# Varying a nanobody against a CHRD domain-containing protein

The target is a CHRD domain-containing protein from a Vulcanimicrobiota bacterium.

Target sequence, possibly one domain of the protein: MKLNAQNGSGENGSATLTDGNGGVTVVISLTGAPASAQPAHIHDGTCADLKGVAYALKDVVNGSSTTSVPGTTVAALMAKPYAINVHESAANLGKYVACGELTASSSM

Starting nanobody (VHH), numbered sequentially along the chain: ELQLVESGGGLVQAGGSLTVSCAASGDLSNILLMGWSRQAPGKERELVAEIFDRGGTNYADTVKGRFTISRDNAKNTLYLQMNSLKPEDTAMYYCAALEKGGPGGGEQHWGQGTQVTVSG

A model of the two together, with the target as the first chain:
Amino acid sequence: MKLNAQNGSGENGSATLTDGNGGVTVVISLTGAPASAQPAHIHDGTCADLKGVAYALKDVVNGSSTTSVPGTTVAALMAKPYAINVHESAANLGKYVACGELTASSSM
Amino acid sequence: ELQLVESGGGLVQAGGSLTVSCAASGDLSNILLMGWSRQAPGKERELVAEIFDRGGTNYADTVKGRFTISRDNAKNTLYLQMNSLKPEDTAMYYCAALEKGGPGGGEQHWGQGTQVTVSG
Repeated sequence: MKLNAQNGSGENGSATLTDGNGGVTVVISLTGAPASAQPAHIHDGTCADLKGVAYALKDVVNGSSTTSVPGTTVAALMAKPYAINVHESAANLGKYVACGELTASSSM
Repeated sequence: ELQLVESGGGLVQAGGSLTVSCAASGDLSNILLMGWSRQAPGKERELVAEIFDRGGTNYADTVKGRFTISRDNAKNTLYLQMNSLKPEDTAMYYCAALEKGGPGGGEQHWGQGTQVTVSG
């Protein structure tokens, strides 16, 4: 799935979600990201209407993050509106830098 | 207006325990997450612990297993229980809350901080 830059961050890329190990492995890959740690979460809602945190993800460092999210499946994450959001820093969570919606793409 | 006030910091010996508190007031209905961050002299502010509306938590690797974040919704108070403290935990500890904003962003609120000093 695609992660789109927010607020002119220049951080674009993708997230890959894979069932396994009793949960879902979430791999974030961003270009244009800084070396410093950027907090990431799976939120309820959409990128336009971001709501509370459903699952924590590992901070994005040098554009990369790998998280094992227990107790869920890709199918469950696709069954309702969720978004992966990356925040600028722990000091400025209010500035979003990349976001993508987990809701299945229109496969029409 | 959302306001955050920390308390409970102090001087503690290495291996000791301390609880810091954050009293929240104002409109809490749009808070997406709350947490604790810390800043040691000459270092950048780092995330220590987060707590989510669903009750989930997240901890920095450096404190995992030693610190516990919790929340008392009746008192609108956030706690950080710190056990097995090390001199490396010495920092100003800040309570933070992320308030939902418009598309693409929110507002992060900070308290004034409470100093925790761990002596060896």

All structures and binding outcomes described here come from computation, not from measurement.

## The CDR3 loop

The first variant carries Gly104Tyr in the binder's CDR3, where the glycine makes a backbone hydrogen bond to target Asn7. Predicted binding is unchanged. The tyrosine keeps that bond and lies against target Gln6, Cys47 and Ala48, but the added contact brings no evident benefit. The starting design remains the template, the best design so far and the one on which the next variant is built.

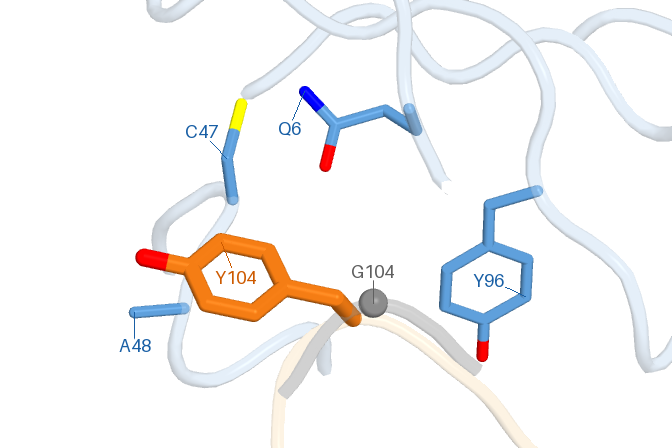
Gly104Tyr near target Gln6, Cys47, Ala48 and Tyr96, with the old residue in gray, the new one in orange and target residues in blue. Dashes in these pictures mark polar contacts in a single prediction; the description keeps to bonds found in a majority of the models.

Glu107Asn changes a binder residue that only grazes target Gly94. The variant comes out level with the template and is set aside. Asn107 makes no lasting contact with the target, which suggests that the charge here matters little.

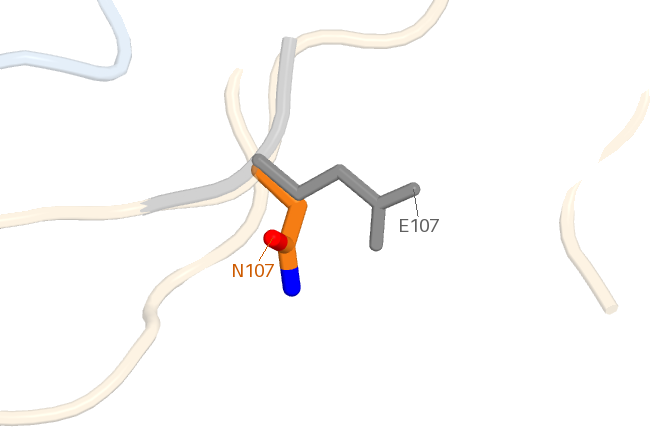
Glu107Asn, with no target residue near enough to be shown.

## CDR1 and CDR2

In CDR1, Leu32Gly removes a side chain that rests on target Lys51 and Gly52. Predicted binding is reduced, so the leucine stays. The glycine only brushes target Gly52 and Val53, and binder Lys100 loses its salt bridge to target Asp49. New contacts appear from binder Arg45 to target Ala91 and from the binder's Gly101 backbone to target Leu50, but they apparently cannot make up for the lost packing and ion pair.

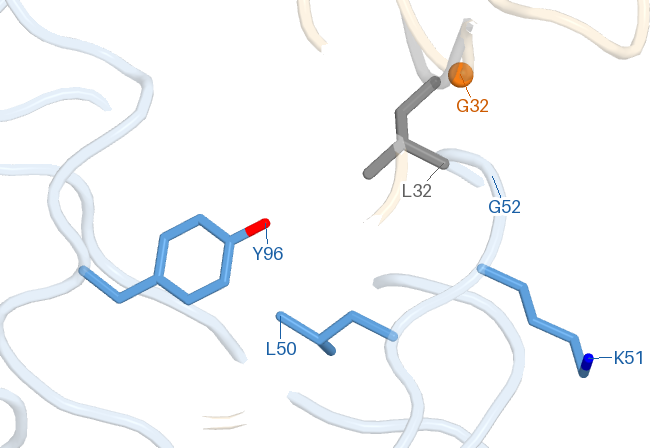
Leu32Gly beside target Leu50, Lys51, Gly52 and Tyr96.

Phe52Arg replaces a CDR2 ring that sits against target Val53 and Ala56. This variant is a poorer predicted binder and is dropped. The arginine runs along target Val53, Ala54 and Tyr55 and hydrogen bonds to the Ala54 backbone. Placing a long, charged side chain on this largely nonpolar patch may cost more than the bond returns.

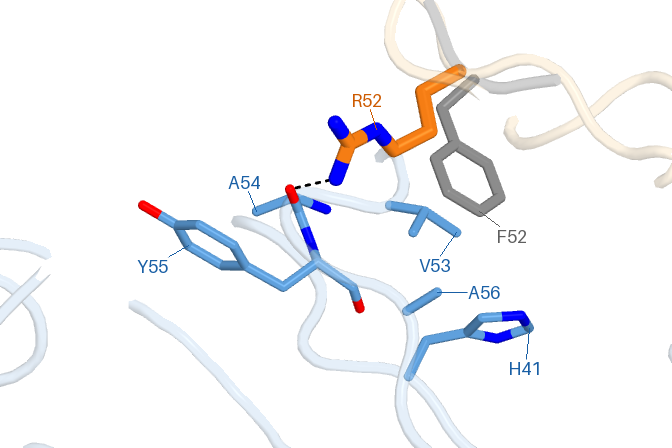
Phe52Arg with target His41 and the stretch from Val53 to Ala56.

The next variant pairs Glu50Leu with Phe52Leu. In the template, binder Glu50 hydrogen bonds to target His41, while Phe52 covers target Val53 and Ala56. The pair comes out ahead in the prediction and becomes the template. Both leucines touch the target only lightly, but binder Leu33 now reaches target Leu93, and binder Arg45 meets target Ala91. Binder Asp53 also comes near the like-charged target Asp44. Compact nonpolar side chains may let the surrounding surfaces settle together, though this variant cannot divide the credit between the mutations.

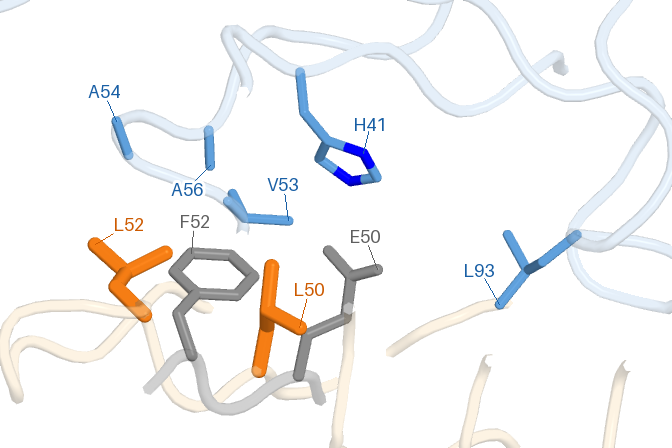
Glu50Leu and Phe52Leu with target His41, Val53, Ala54, Ala56 and Leu93.

## CDR3 and CDR2 position 52

Gly104Tyr is now made on the new template, where the glycine's backbone bonds to both Asn7 and Tyr96 of the target. The prediction shows no real difference, and the glycine is retained. The tyrosine keeps the Asn7 bond and gains packing against target Cys47 and Ala48 while giving up the Tyr96 bond, possibly an even trade.

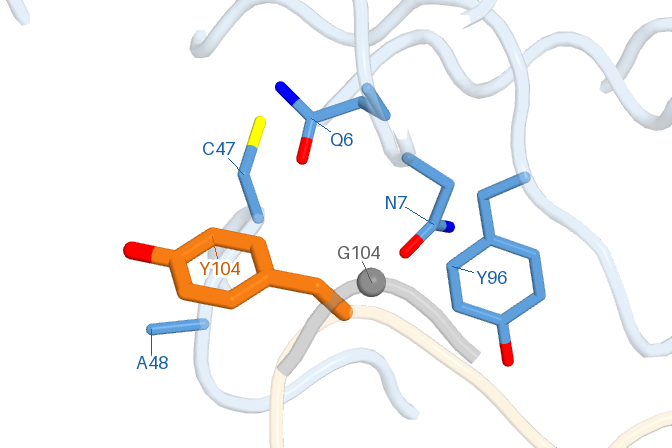
Gly104Tyr among target Gln6, Asn7, Cys47, Ala48 and Tyr96.

Glu107Leu puts a nonpolar side chain where the binder's glutamate has no stable partner on the target. Predicted binding is unchanged, as is the template. The leucine finds no partner either, consistent with a position that lies outside the working interface.

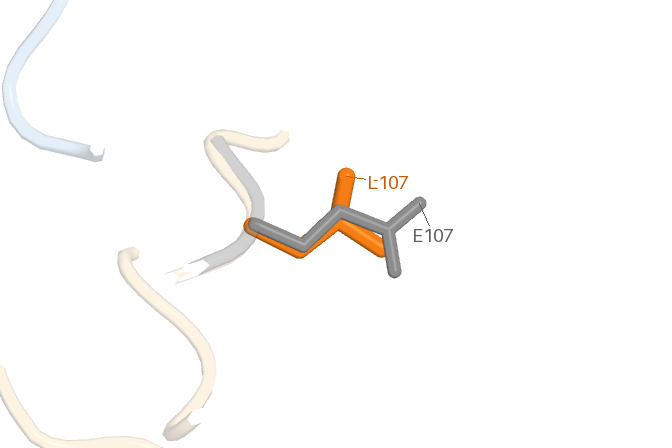
Glu107Leu, with no target residue within drawing distance.

Leu52Phe restores the original ring while keeping binder Leu50. The leucine it replaces just skims target Val53, Ala54 and Ala56. The result is a large predicted loss, and Leu52 stays. The ring presses on target Val53 and Ala56 again, but binder Leu33 parts from target Leu93, and binder Asp53 from target Gly52. A bulky residue here probably props neighboring surfaces apart, so closer contact at one position can mean a poorer fit overall.

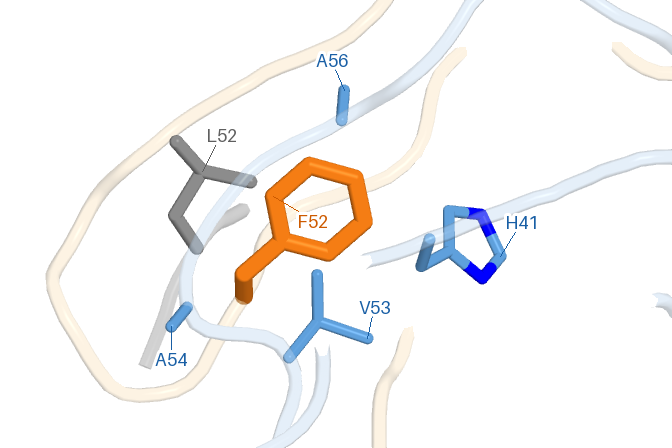
Leu52Phe facing target His41, Val53, Ala54 and Ala56.

## Around the target's Leu93 to Tyr96 loop

Leu98Ile alters the shape of a CDR3 side chain that leans on target Leu93. By the model, this variant is less likely to bind, and it is not kept. The isoleucine contacts target Leu93 and Gly94, but binder Gln108 loses its own packing against Leu93. Branching closer to the backbone may disturb how the two binder residues share that leucine.

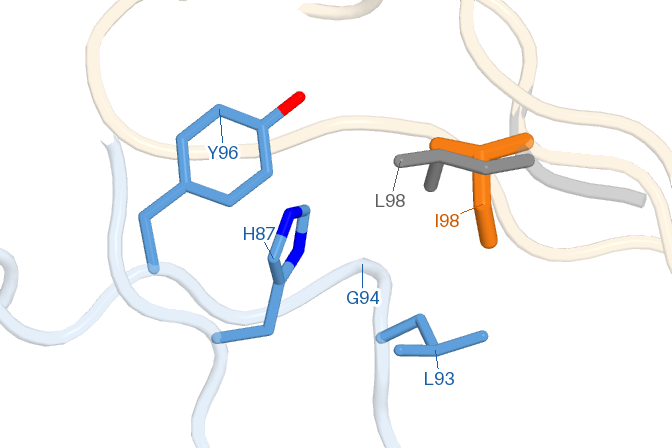
Leu98Ile near target His87, Leu93, Gly94 and Tyr96.

Gly105Leu adds a side chain where the binder makes only glancing contact with target Gly94 and Tyr96. There is neither a predicted gain nor a loss, so the template stands. The leucine merely brushes those residues and target Asn7. Binder Gly104 loses its bond to target Tyr96 while binder Lys100 gains packing against target Asp49, changes that may offset each other.

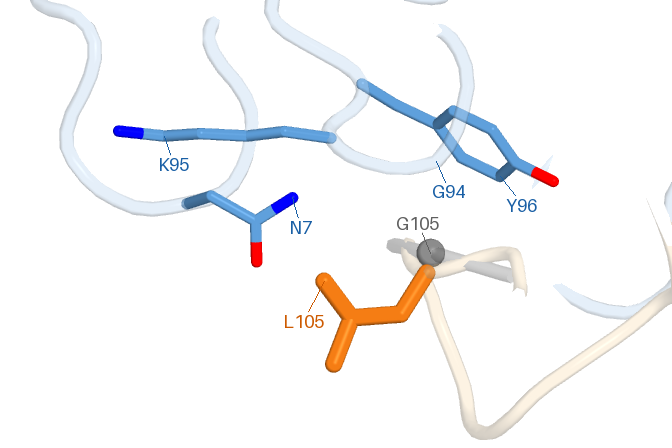
Gly105Leu beside target Asn7, Gly94, Lys95 and Tyr96.

Leu32Gln is then combined with Gly105Leu. In the template, binder Leu32 lies against target Leu50 and Lys51 and shares a backbone hydrogen bond with target Val53, while Gly105 skims target Gly94 and Tyr96. The combination falls behind in the prediction and is discarded. Gln32 keeps the Lys51 contact and the backbone bond, and adds hydrogen bonds to target Tyr96 and the target's Leu50 backbone. Leu105 behaves as it does alone, which points to the glutamine as the cause. Polar groups must shed water to bond at an interface, and here that probably pays less than leucine's packing.

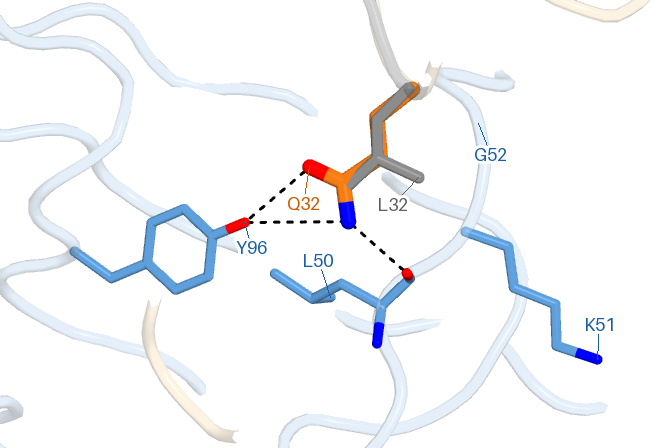
Leu32Gln with target Leu50, Lys51, Gly52 and Tyr96.

Another variant joins Leu50Tyr with Gly104Glu. Binder Leu50 lightly touches target His41 and Val53, and Gly104 bonds through its backbone to target Asn7 and Tyr96. Predicted binding is reduced, and neither mutation is carried forward. Tyr50 hydrogen bonds to target His41 and rests against it and Ala56, while Glu104 keeps only the Asn7 bond. Binder Leu33 again loses target Leu93, hinting at too much bulk in CDR2, but either mutation could be responsible.

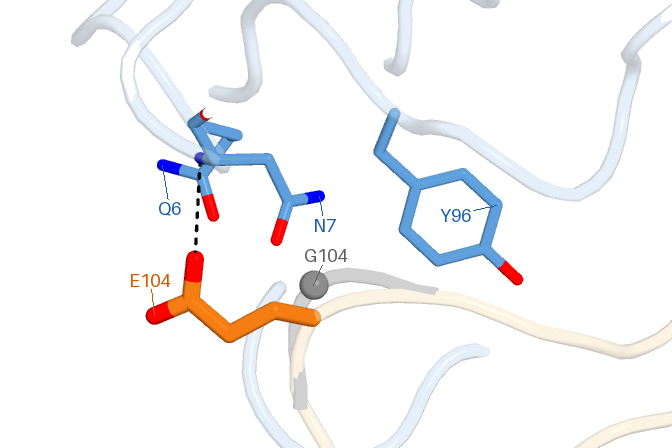
Gly104Glu near target Gln6, Asn7 and Tyr96.

Leu98Ala and Gly106Ser come together in CDR3, where Leu98 contacts target Leu93 and Gly106 pairs backbone to backbone with target Gly94. This is a far poorer predicted binder, and the template is kept. The model cannot place the variant on the target reliably, so there are no new contacts to interpret. Lost nonpolar packing and lost glycine flexibility are both plausible causes.

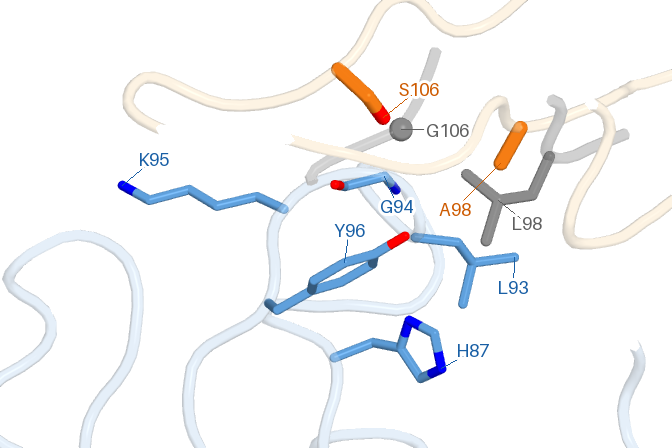
Leu98Ala and Gly106Ser with target His87 and the stretch from Leu93 to Tyr96.

Gln108His changes a binder residue that lies against target Leu93 and hydrogen bonds to its backbone. Predicted binding is improved, and His108 enters the template. The histidine makes both kinds of contact with target Ala91 as well as Leu93. Binder Arg45 gains target Ala90 and binder Leu98 gains target Tyr96, although binder Trp110 loses target Ala91. A flat ring with polar nitrogens seems well suited to a loop offering both nonpolar side chains and exposed backbone.

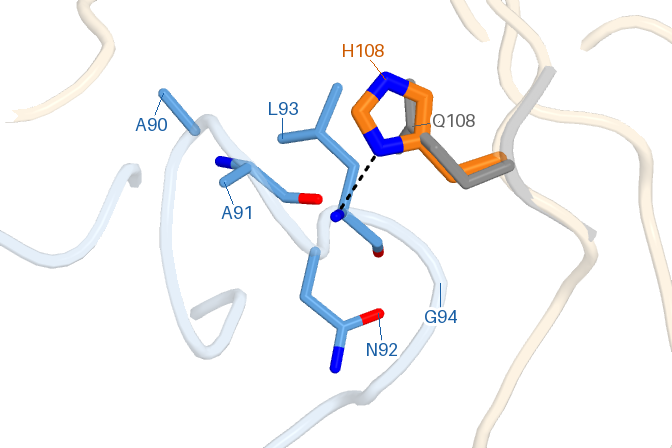
Gln108His along the target loop from Ala90 to Gly94.

## CDR2 and the target's Gly52 to Ala56 stretch

Leu50Glu and Leu52Phe return both binder positions to their starting residues. Between them, the leucines make light contact with target His41, Val53, Ala54 and Ala56. The variant comes out far behind in the prediction, so both leucines remain. Glu50 regains its bond to target His41 and Phe52 its packing, but binder Arg45 loses target Ala90 and Ala91. As with Leu52Phe alone, local contact seems to come at the expense of fit elsewhere, and the glutamate's share is unresolved.

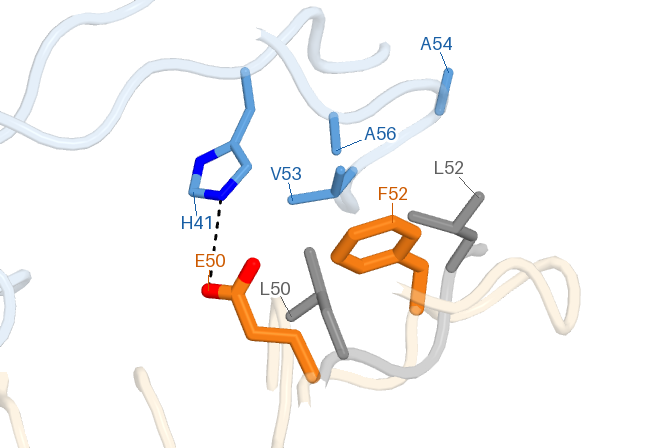
Leu50Glu and Leu52Phe facing target His41, Val53, Ala54 and Ala56.

Asp53Val replaces a binder aspartate that touches target Gly52, shares a backbone hydrogen bond with target Val53 and sits near the negative charge of target Asp44. The mutation gives a predicted gain and joins the template. The valine keeps the backbone bond and nestles against target Gly52, Val53 and Ala54. Relief of charge repulsion and added nonpolar contact probably both contribute.

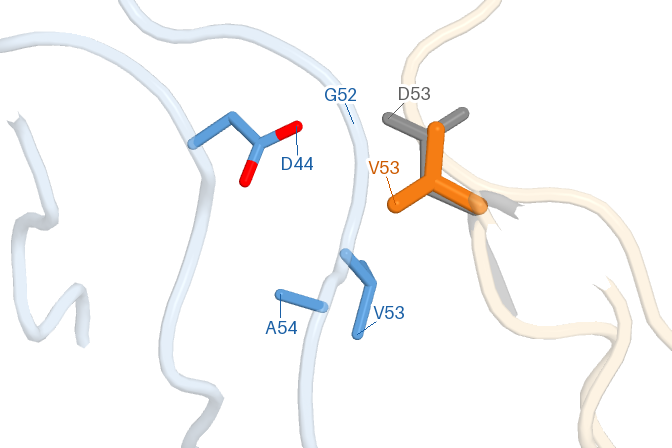
Asp53Val with target Asp44, Gly52, Val53 and Ala54.

## The CDR3 glycines

Gly105Leu is made on this template too, where the glycine still only grazes target Gly94 and Tyr96. Predicted binding stays about the same, and the mutation is left out. The leucine makes faint contact with target Asn7, Gly94 and Tyr96, while binder Leu98 and Gly104 both lose their contacts with Tyr96. The contacts do not explain why those losses are tolerated.

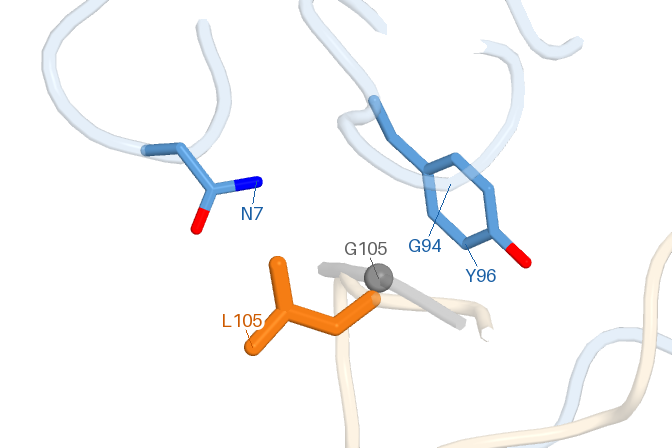
Gly105Leu near target Asn7, Gly94 and Tyr96.

## The whole interface

The best design carries Glu50Leu, Phe52Leu, Asp53Val and Gln108His. It is a far better predicted binder than the starting nanobody, and its interface is modelled with confidence.

Final sequence: ELQLVESGGGLVQAGGSLTVSCAASGDLSNILLMGWSRQAPGKERELVALILVRGGTNYADTVKGRFTISRDNAKNTLYLQMNSLKPEDTAMYYCAALEKGGPGGGEHHWGQGTQVTVSG

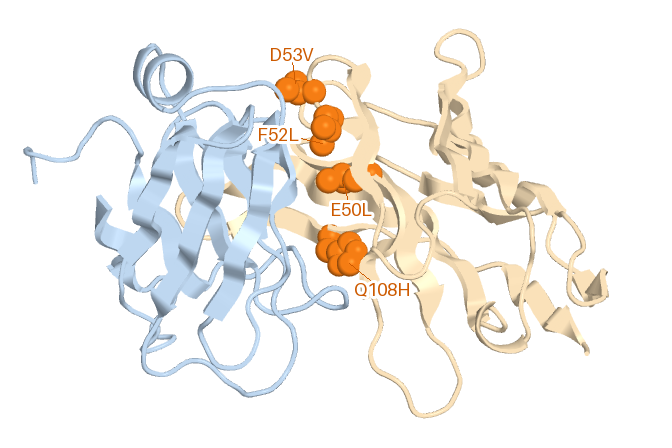
The final complex, with the target in pale blue, the binder in pale orange and the side chains that differ from the start as orange spheres.

The predictions favor a binder that meets two target surfaces with moderately sized, mostly nonpolar side chains. Along the target stretch from Leu50 to Ala56, they favor leucine at binder positions 32 and 52 and valine at 53, with the backbones of 32 and 53 bonded to target Val53. Leucine at binder position 50 fits this arrangement, though its own contribution is never isolated. Around target Leu93, they favor leucine at binder position 98 and histidine at 108, supported by binder Leu33, Arg45 and Leu47.

Polar contacts complete the modelled interface. Binder Arg54, Asp61 and Lys100 form salt bridges with target Asp44, Lys58 and Asp49, respectively, although no variant mutates them. Binder Gly104 and Gly106 supply backbone hydrogen bonds.

On the binder, the predictions disfavor phenylalanine or arginine at 52, glycine or glutamine at 32, isoleucine at 98, and an aspartate at 53 beside target Asp44. Tyr50 with Glu104, and Ala98 with Ser106, are disfavored as pairs. Tyrosine at 104, leucine at 105, and asparagine or leucine at 107 bring no predicted benefit. Overall, the predictions favor side chains that let both surfaces fit at once over those that simply add contacts at one position.